# Fitting a helical minibinder to a bacterial Smr domain-containing protein

The site on this target, an Smr domain-containing protein from Bacteroidota, poses a mixed chemical problem. Its strands display aromatic and aliphatic side chains among charged ones, and the neighbouring loops offer exposed backbone. A binder has to cover the greasy surface while accommodating the polar groups around it. All structures and binding effects described here are computed, not measured.

Target sequence: MEQERYDIEKDKNDFVYWFFSEGPRGRIKKGVRFRHMPDVGKNAFNLAFGDWEDSTKSLDDRVVSNNGDHLKVLHSVAEAVREFMNLWPDAVLHVRGSTSSRTRLYQMGIASFWKEISQEFEIWGKEGKEWGPFKKGVNYGEFLLFKKIN

Starting binder, 73 residues: EADPREIFFRLFAFFAENGPPSVEELMDFVVRHGKGLSDREIKFLLALIRRLFGPEIISDEDLARLERRLRRQ

The predicted pose of the binder on its target:
């Protein structure tokens, strides 16, 4: 299988990456944002992705992607995570969507690339009030992801 | 029973809701929940804490003191 991804561009801001998704709905600028969470810890970041709006420098929370390219998009997001983690190797990424639908989108990404992701990262999900190692088929509300400690 | 990953995740959740901890709050939280950890589990927990918090928040001396407190339990 070919590993396909879009070309990733790093914004001048160290915490934003972007690429263009191309498909039936046209050319859509996507952003991957790592928002620093200093109140939680030095290396704590929130990871979010969605359509990127240049005029407001923000992710569009209302995005429902249906460009027929979800694997290519998710691979592109994974590459952005790898690039960020090369710059910030101690990062602890918190992932939670603004809605349950967006959280499920993140979960689909993790499950789709589980073999690649689980070799490099610890991935835990919160089911109800309890955290546990990520398992396919379980609906989580939040995720934590960080590079494995050797 | 104590689990270093669960302690770490409880710490993360607690301070995500309540803001940055003082060194004493962090140590007290970890010691309270960290009874019965093995040497390997303690080392792993300290590595996770170091990852989340830099030395300007919890120094290497603070981590050494935390380690000693955990071992005395």

In helix 1 of the binder, R5, F9 and F12 lie against the target's strands. In helix 3, F44, A47, L48 and R51 gather around target I149, while L52 hydrogen-bonds through its backbone to target K42 and N43. Every replacement is in the binder, and each design is compared with the baseline, the best design up to that point.

## F8→Y + F15→Y

Both helix 1 phenylalanines make only glancing contact, F8 with target F146 and F15 with target D39 and V40. Adding a hydroxyl to each is predicted to weaken binding, and the baseline stays. No reliable pose emerges, so contacts cannot explain the loss.

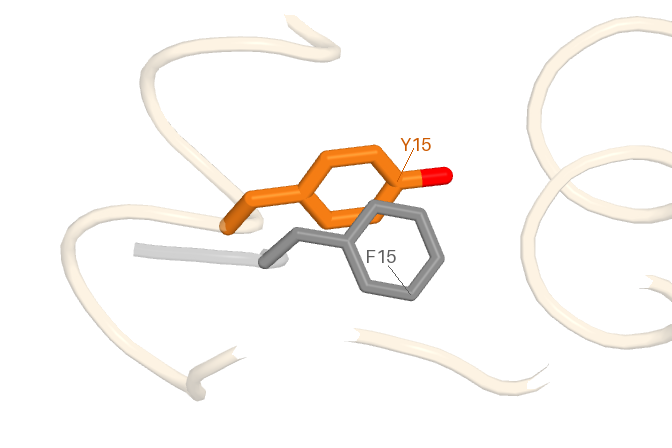
Close-up of F15→Y, with the old side chain gray and the new one orange; target residues, blue in these close-ups, are too distant to be drawn here. Each close-up shows one of several predicted models, with close polar atoms joined by dashes; some don't hold up in repeat predictions, and the text doesn't count them.

## F9→V + P20→L

F9 rests on target W124, W131, L144 and F146, and P20, in a loop, rests on target D39. The modelled interaction gets stronger, making this the new baseline.

V9 gives up F146 but keeps the rest of the patch, while binder F8 settles onto target V92 and F146. L20 gains a backbone hydrogen bond with D39. A smaller residue at 9 may let the helix seat better, and removing proline frees a backbone NH, but neither replacement can be credited alone.

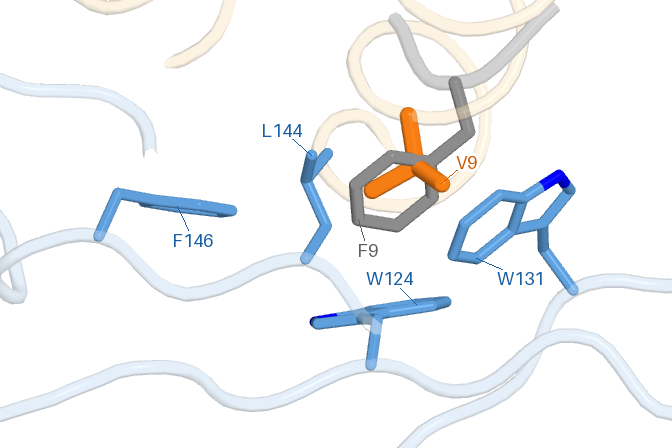
F9→V beside target W124, W131, L144 and F146.

## A13→E + A16→M

Further along helix 1, A13 packs against target W131, and A16 just grazes target M37 and V40. The pair is predicted to improve binding, and both replacements are carried forward.

E13 forms a salt bridge with target K126 and hydrogen-bonds to W131 while still packing on it. M16 reaches target M37, V40 and H94. Each longer side chain seems to find matching chemistry that alanine is too short to use, though their separate shares are unknown.

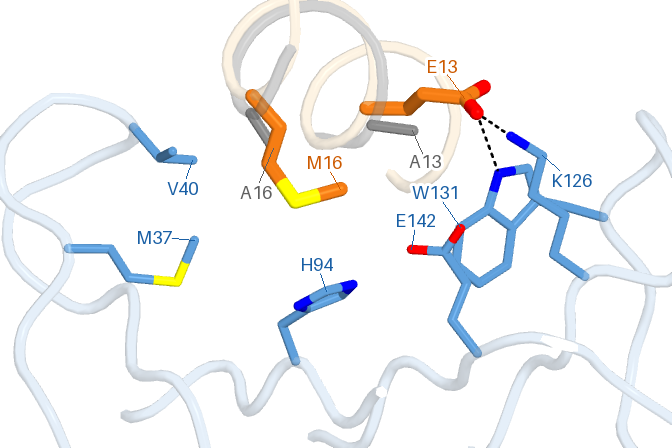
A13→E and A16→M among target M37, V40, H94, K126, W131 and E142.

## V9→K

V9 sits on the patch formed by target W124, W131 and L144. With lysine here, the modelled interaction gets much weaker, so valine stays. The complex has no dependable pose; a likely cause is the cost of burying a charge against hydrophobic side chains.

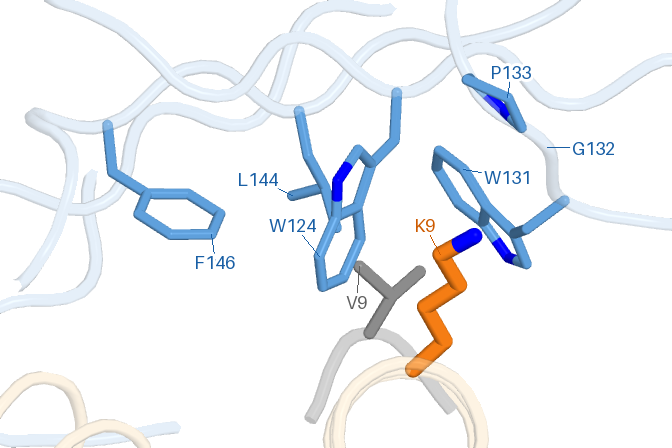
V9→K near target W124, W131, L144 and F146.

## V9→I + I57→V

V9 covers that same patch, whereas I57, in a binder loop, has no lasting target contact. This design is predicted to impair binding and is set aside.

I9 touches the same residues as valine, and V57 remains uninvolved. Elsewhere, binder L52 loses its backbone bond to target N43, binder E56 loses its salt bridge to target K42, and binder E6 approaches the like-charged target E130. The binder may shift slightly, through either replacement.

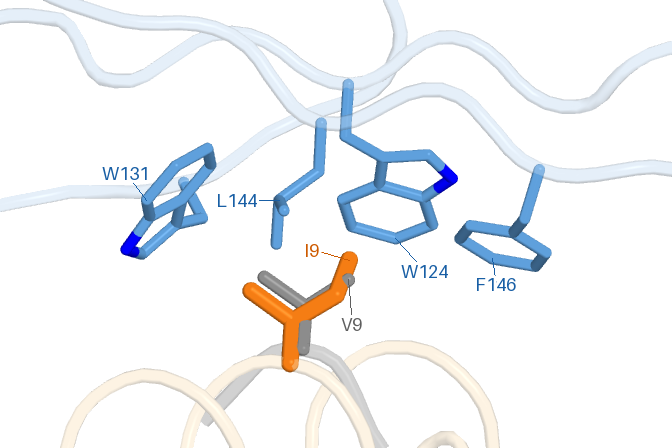
V9→I against target W124, W131, L144 and F146.

## E13→K + R51→L

E13 engages target K126 and W131. R51, in helix 3, pairs with target D90, packs on I149 and hydrogen-bonds to N43 and the K147 backbone. Replacing both is predicted to weaken binding severely, and neither change is kept.

K13 finds a salt bridge with target E142 but sits near the positive R96 and K126. L51 keeps the backbone bond to N43 and packs on D90, V92 and K147, yet loses arginine's side-chain bonds. Repulsion and lost polar pairing probably both contribute.

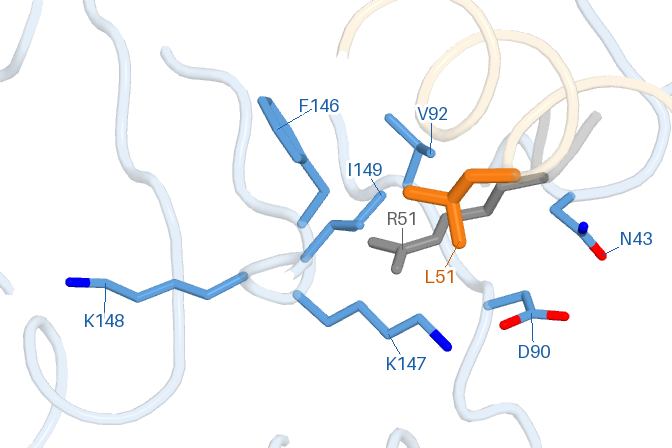
R51→L amid target N43, D90, V92, K147 and I149.

## R5→T + F8→L

R5 forms a salt bridge with target E122 and lies on W124; F8 spans target V92 and F146. The modelled interaction gets weaker, leaving the baseline unchanged. T5 retains W124 without the salt bridge, and L8 reaches only F146. Either loss of reach could account for the result.

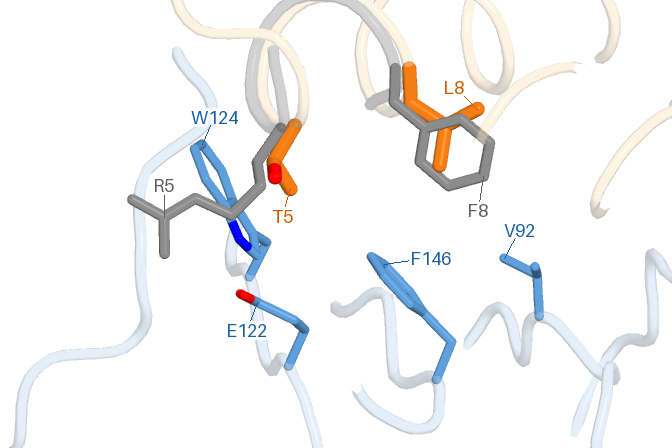
R5→T and F8→L with target V92, E122, W124 and F146.

## F12→W + A47→Y

F12 nestles among target V40, A44, V92, H94 and L144, while A47 in helix 3 only brushes target I149. Enlarging both is predicted to impair binding greatly, and the design is dropped. No credible pose results. Tryptophan may overfill the space at 12, although the tyrosine could also interfere.

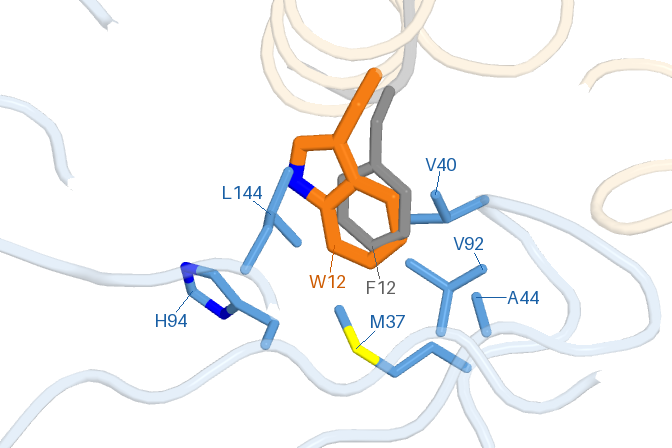
F12→W surrounded by target M37, V40, A44, V92, H94 and L144.

## V9→D + G54→Y

V9 contacts target W124, W131 and L144, and the loop residue G54 skims target K42. Here the modelled interaction gets far weaker, and the baseline holds. The pose is again uncertain. As with lysine, a charge probably suits the hydrophobic patch poorly, but losing glycine's flexibility may add to the damage.

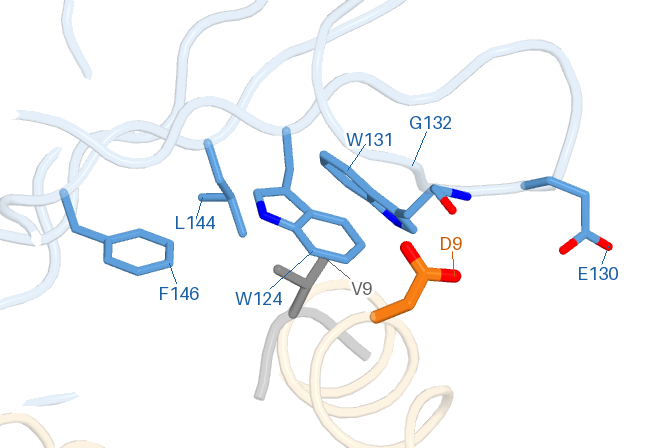
V9→D, laid onto the earlier design's pose, near target W124, E130, W131, L144 and F146.

## D3→V + L20→N

D3, near the binder's N-terminus, lightly touches target W124, and in the current baseline L20 only grazes target D39. The replacements are predicted to weaken binding sharply and are discarded.

V3 makes no steady contact, N20 still grazes D39, and the salt bridge from binder E56 to target K42 disappears. These modest changes do not explain so large a loss.

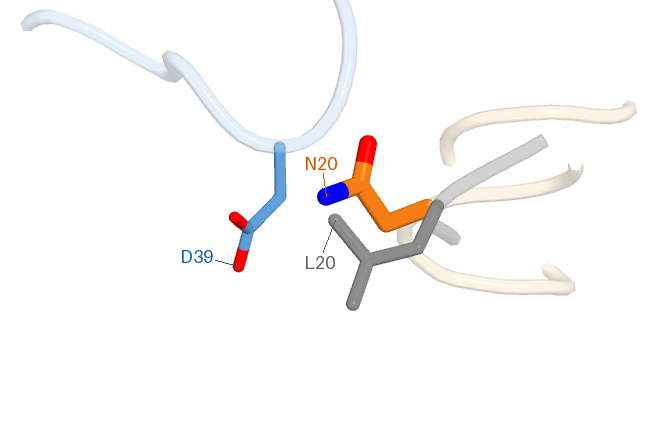
L20→N next to target D39.

## F12→Y + L20→I

F12 occupies the hollow around target V40, A44, V92, H94 and L144, with L20 at the fringe by D39. The modelled interaction gets much weaker, so both original residues remain.

Y12 no longer packs on A44, and I20 has no steady contact. Binder M16 also loses target M37, and the bonds from binder L52 and E56 to target N43 and K42 disappear. The hydroxyl may disturb a close fit, though branching at position 20 could also matter.

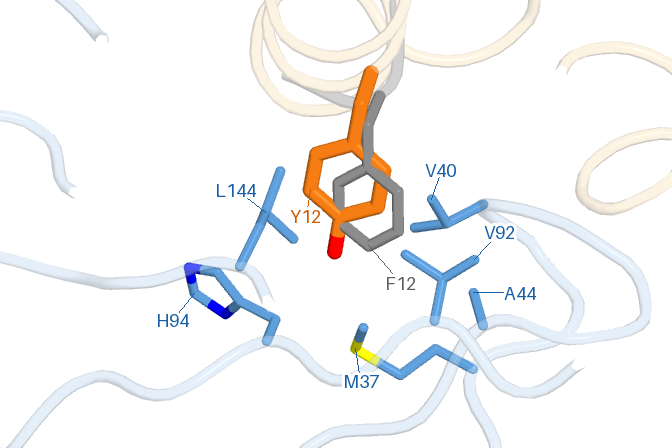
F12→Y among target M37, V40, A44, V92, H94 and L144.

## F53→L

F53, at the end of helix 3, packs against target G41. This single replacement is predicted to strengthen binding substantially and joins the baseline.

L53 only skims target V40, G41 and K42. Binder L20 now packs on V40, while the salt bridge from binder E56 to K42 is lost, so that bridge appears dispensable. Removing the ring may let the target loop settle more comfortably, although the contacts hardly account for the size of the gain.

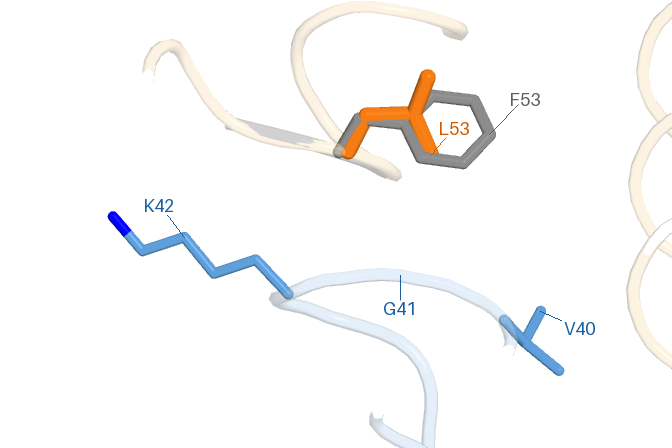
F53→L alongside target V40, G41 and K42.

## F8→L

F8 bridges target V92 and F146. Leucine, now tried on its own, is predicted to impair binding, and phenylalanine is retained. L8 keeps F146 but misses V92, as it did when paired with T5. The broader ring is probably needed to cover both.

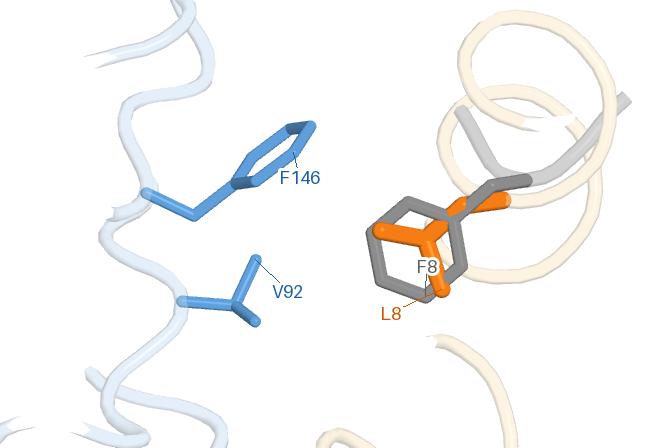
F8→L facing target V92 and F146.

## F12→L + E13→F

F12 fills its hollow between target V40 and L144, and E13 bonds to target K126 and W131. With both replaced, the modelled interaction gets far weaker, and the baseline stands.

L12 reaches only L144. F13 packs on W131 but loses the salt bridge and hydrogen bond, and binder F8 and M16 lose target V92 and M37, respectively. An underfilled hollow and missing polar partners are both plausible causes.

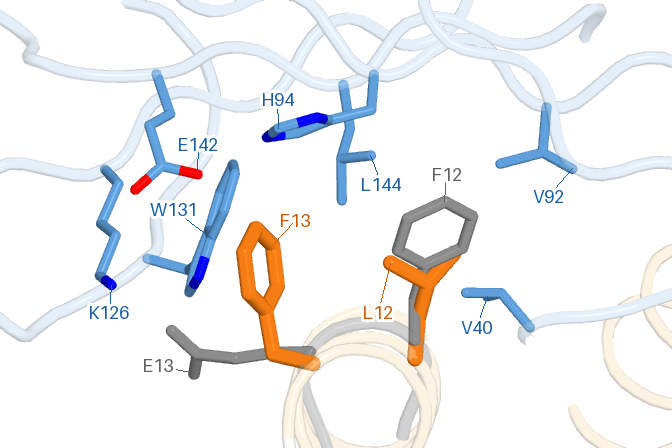
F12→L and E13→F with target V40, V92, H94, K126, W131 and L144.

## F44→M

Binder F44, in helix 3, leans on target I149. Methionine leaves predicted binding about the same and is not adopted. M44 makes only slight contact with I149, while binder V9 picks up target F146. The ring at 44 seems to contribute little.

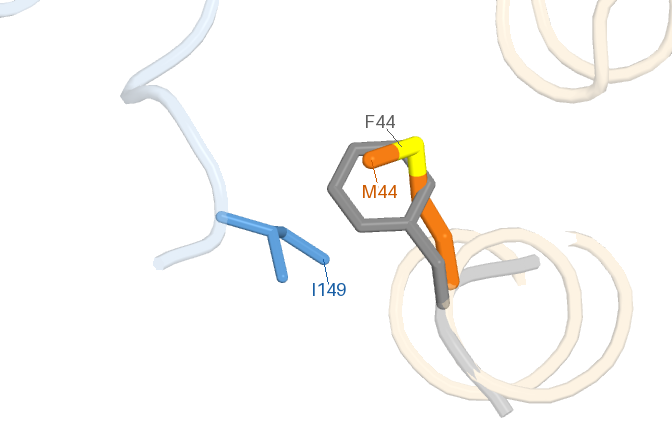
F44→M beside target I149.

## D3→V + L20→W

D3 brushes target W124. L20 now packs on target D39 and V40 and shares a backbone hydrogen bond with D39. This combination is predicted to weaken binding greatly and is not kept.

V3 has no stable contact, and W20 retains only V40. The bulky ring may disrupt the backbone pairing. However, both designs containing D3→V fare very poorly, so the aspartate may matter in a way its contacts do not reveal.

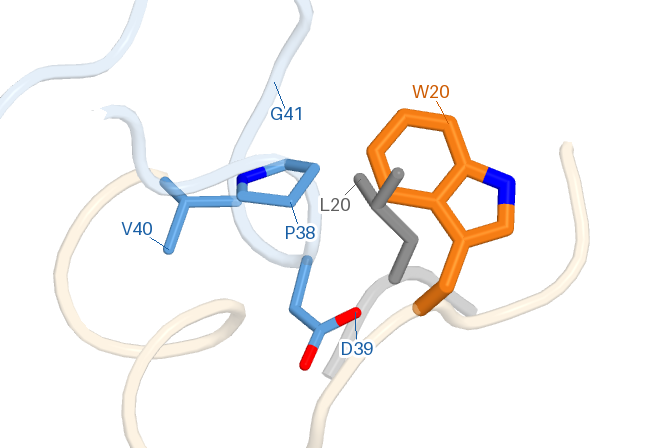
L20→W by target P38, D39, V40 and G41.

## R5→S + F44→V

R5 pairs with target E122 and rests on W124, while F44 contacts target I149. The modelled interaction is essentially unchanged, and the baseline is retained.

S5 hydrogen-bonds to E122 and still touches W124, and V44 keeps I149. Binder V9 and A47 gain packing on target F146 and I149, respectively. A hydrogen bond may be able to stand in for the salt bridge, at least in this combination.

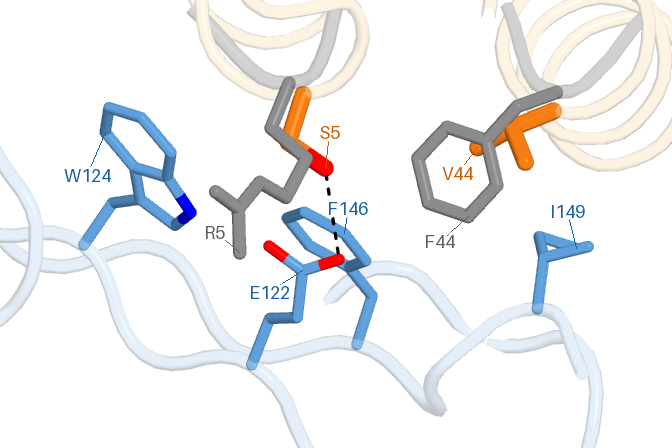
R5→S and F44→V with target E122, W124, F146 and I149.

## L20→W + L53→I

L20 holds target D39 and V40, and L53 lightly meets target V40, G41 and K42. The design is predicted to impair binding, so both leucines stay.

W20 loses the backbone bond and merely grazes D39, I53 skims only V40, and binder L52 loses its backbone bond to target N43. Extra bulk at 20 or branching near the backbone at 53 may unsettle the fit against this loop.

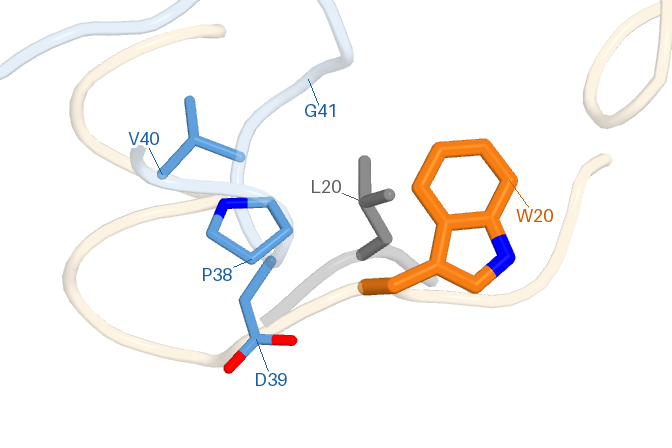
L20→W near target P38, D39, V40 and G41.

## What this target asks of a binder

The best design overall carries F9→V + A13→E + A16→M + P20→L + F53→L. Its modelled interaction is much stronger than that of the starting binder, and its interface is predicted with confidence.

Final binder: EADPREIFVRLFEFFMENGLPSVEELMDFVVRHGKGLSDREIKFLLALIRRLLGPEIISDEDLARLERRLRRQ

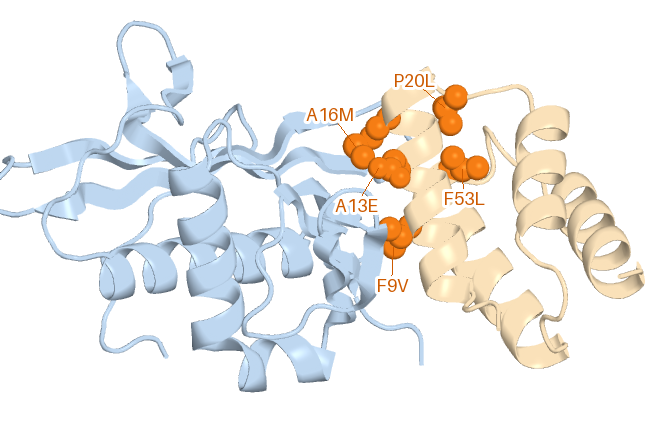
The whole final complex, with the target pale blue, the binder pale orange and side chains that differ from the start as orange spheres.

The predictions favor a closely fitted hydrophobic face on helix 1: phenylalanine at 8 across target V92 and F146, valine at 9 on W124, W131 and L144, phenylalanine at 12 in the hollow by V40, A44 and H94, and methionine at 16 toward M37. Around it, they favor complementary polar groups, with binder E13 meeting target K126 and W131, and binder R51 meeting target D90 and the K147 backbone.

Along the target's D39–N43 loop, they favor leucines at 20 and 53, with backbone hydrogen bonds from binder positions 20 and 52. Positions 5 and 44 appear more tolerant.

The changes to avoid are charge at 9, leucine at 8, a differently sized or more polar side chain at 12, loss of the acid at 13, and bulky rings at 20 or 53. D3 is also worth preserving. Only the lysine at 9, the leucine at 8 and the ring at 53 are directly faulted by single replacements; the other cautions are inferred from paired ones.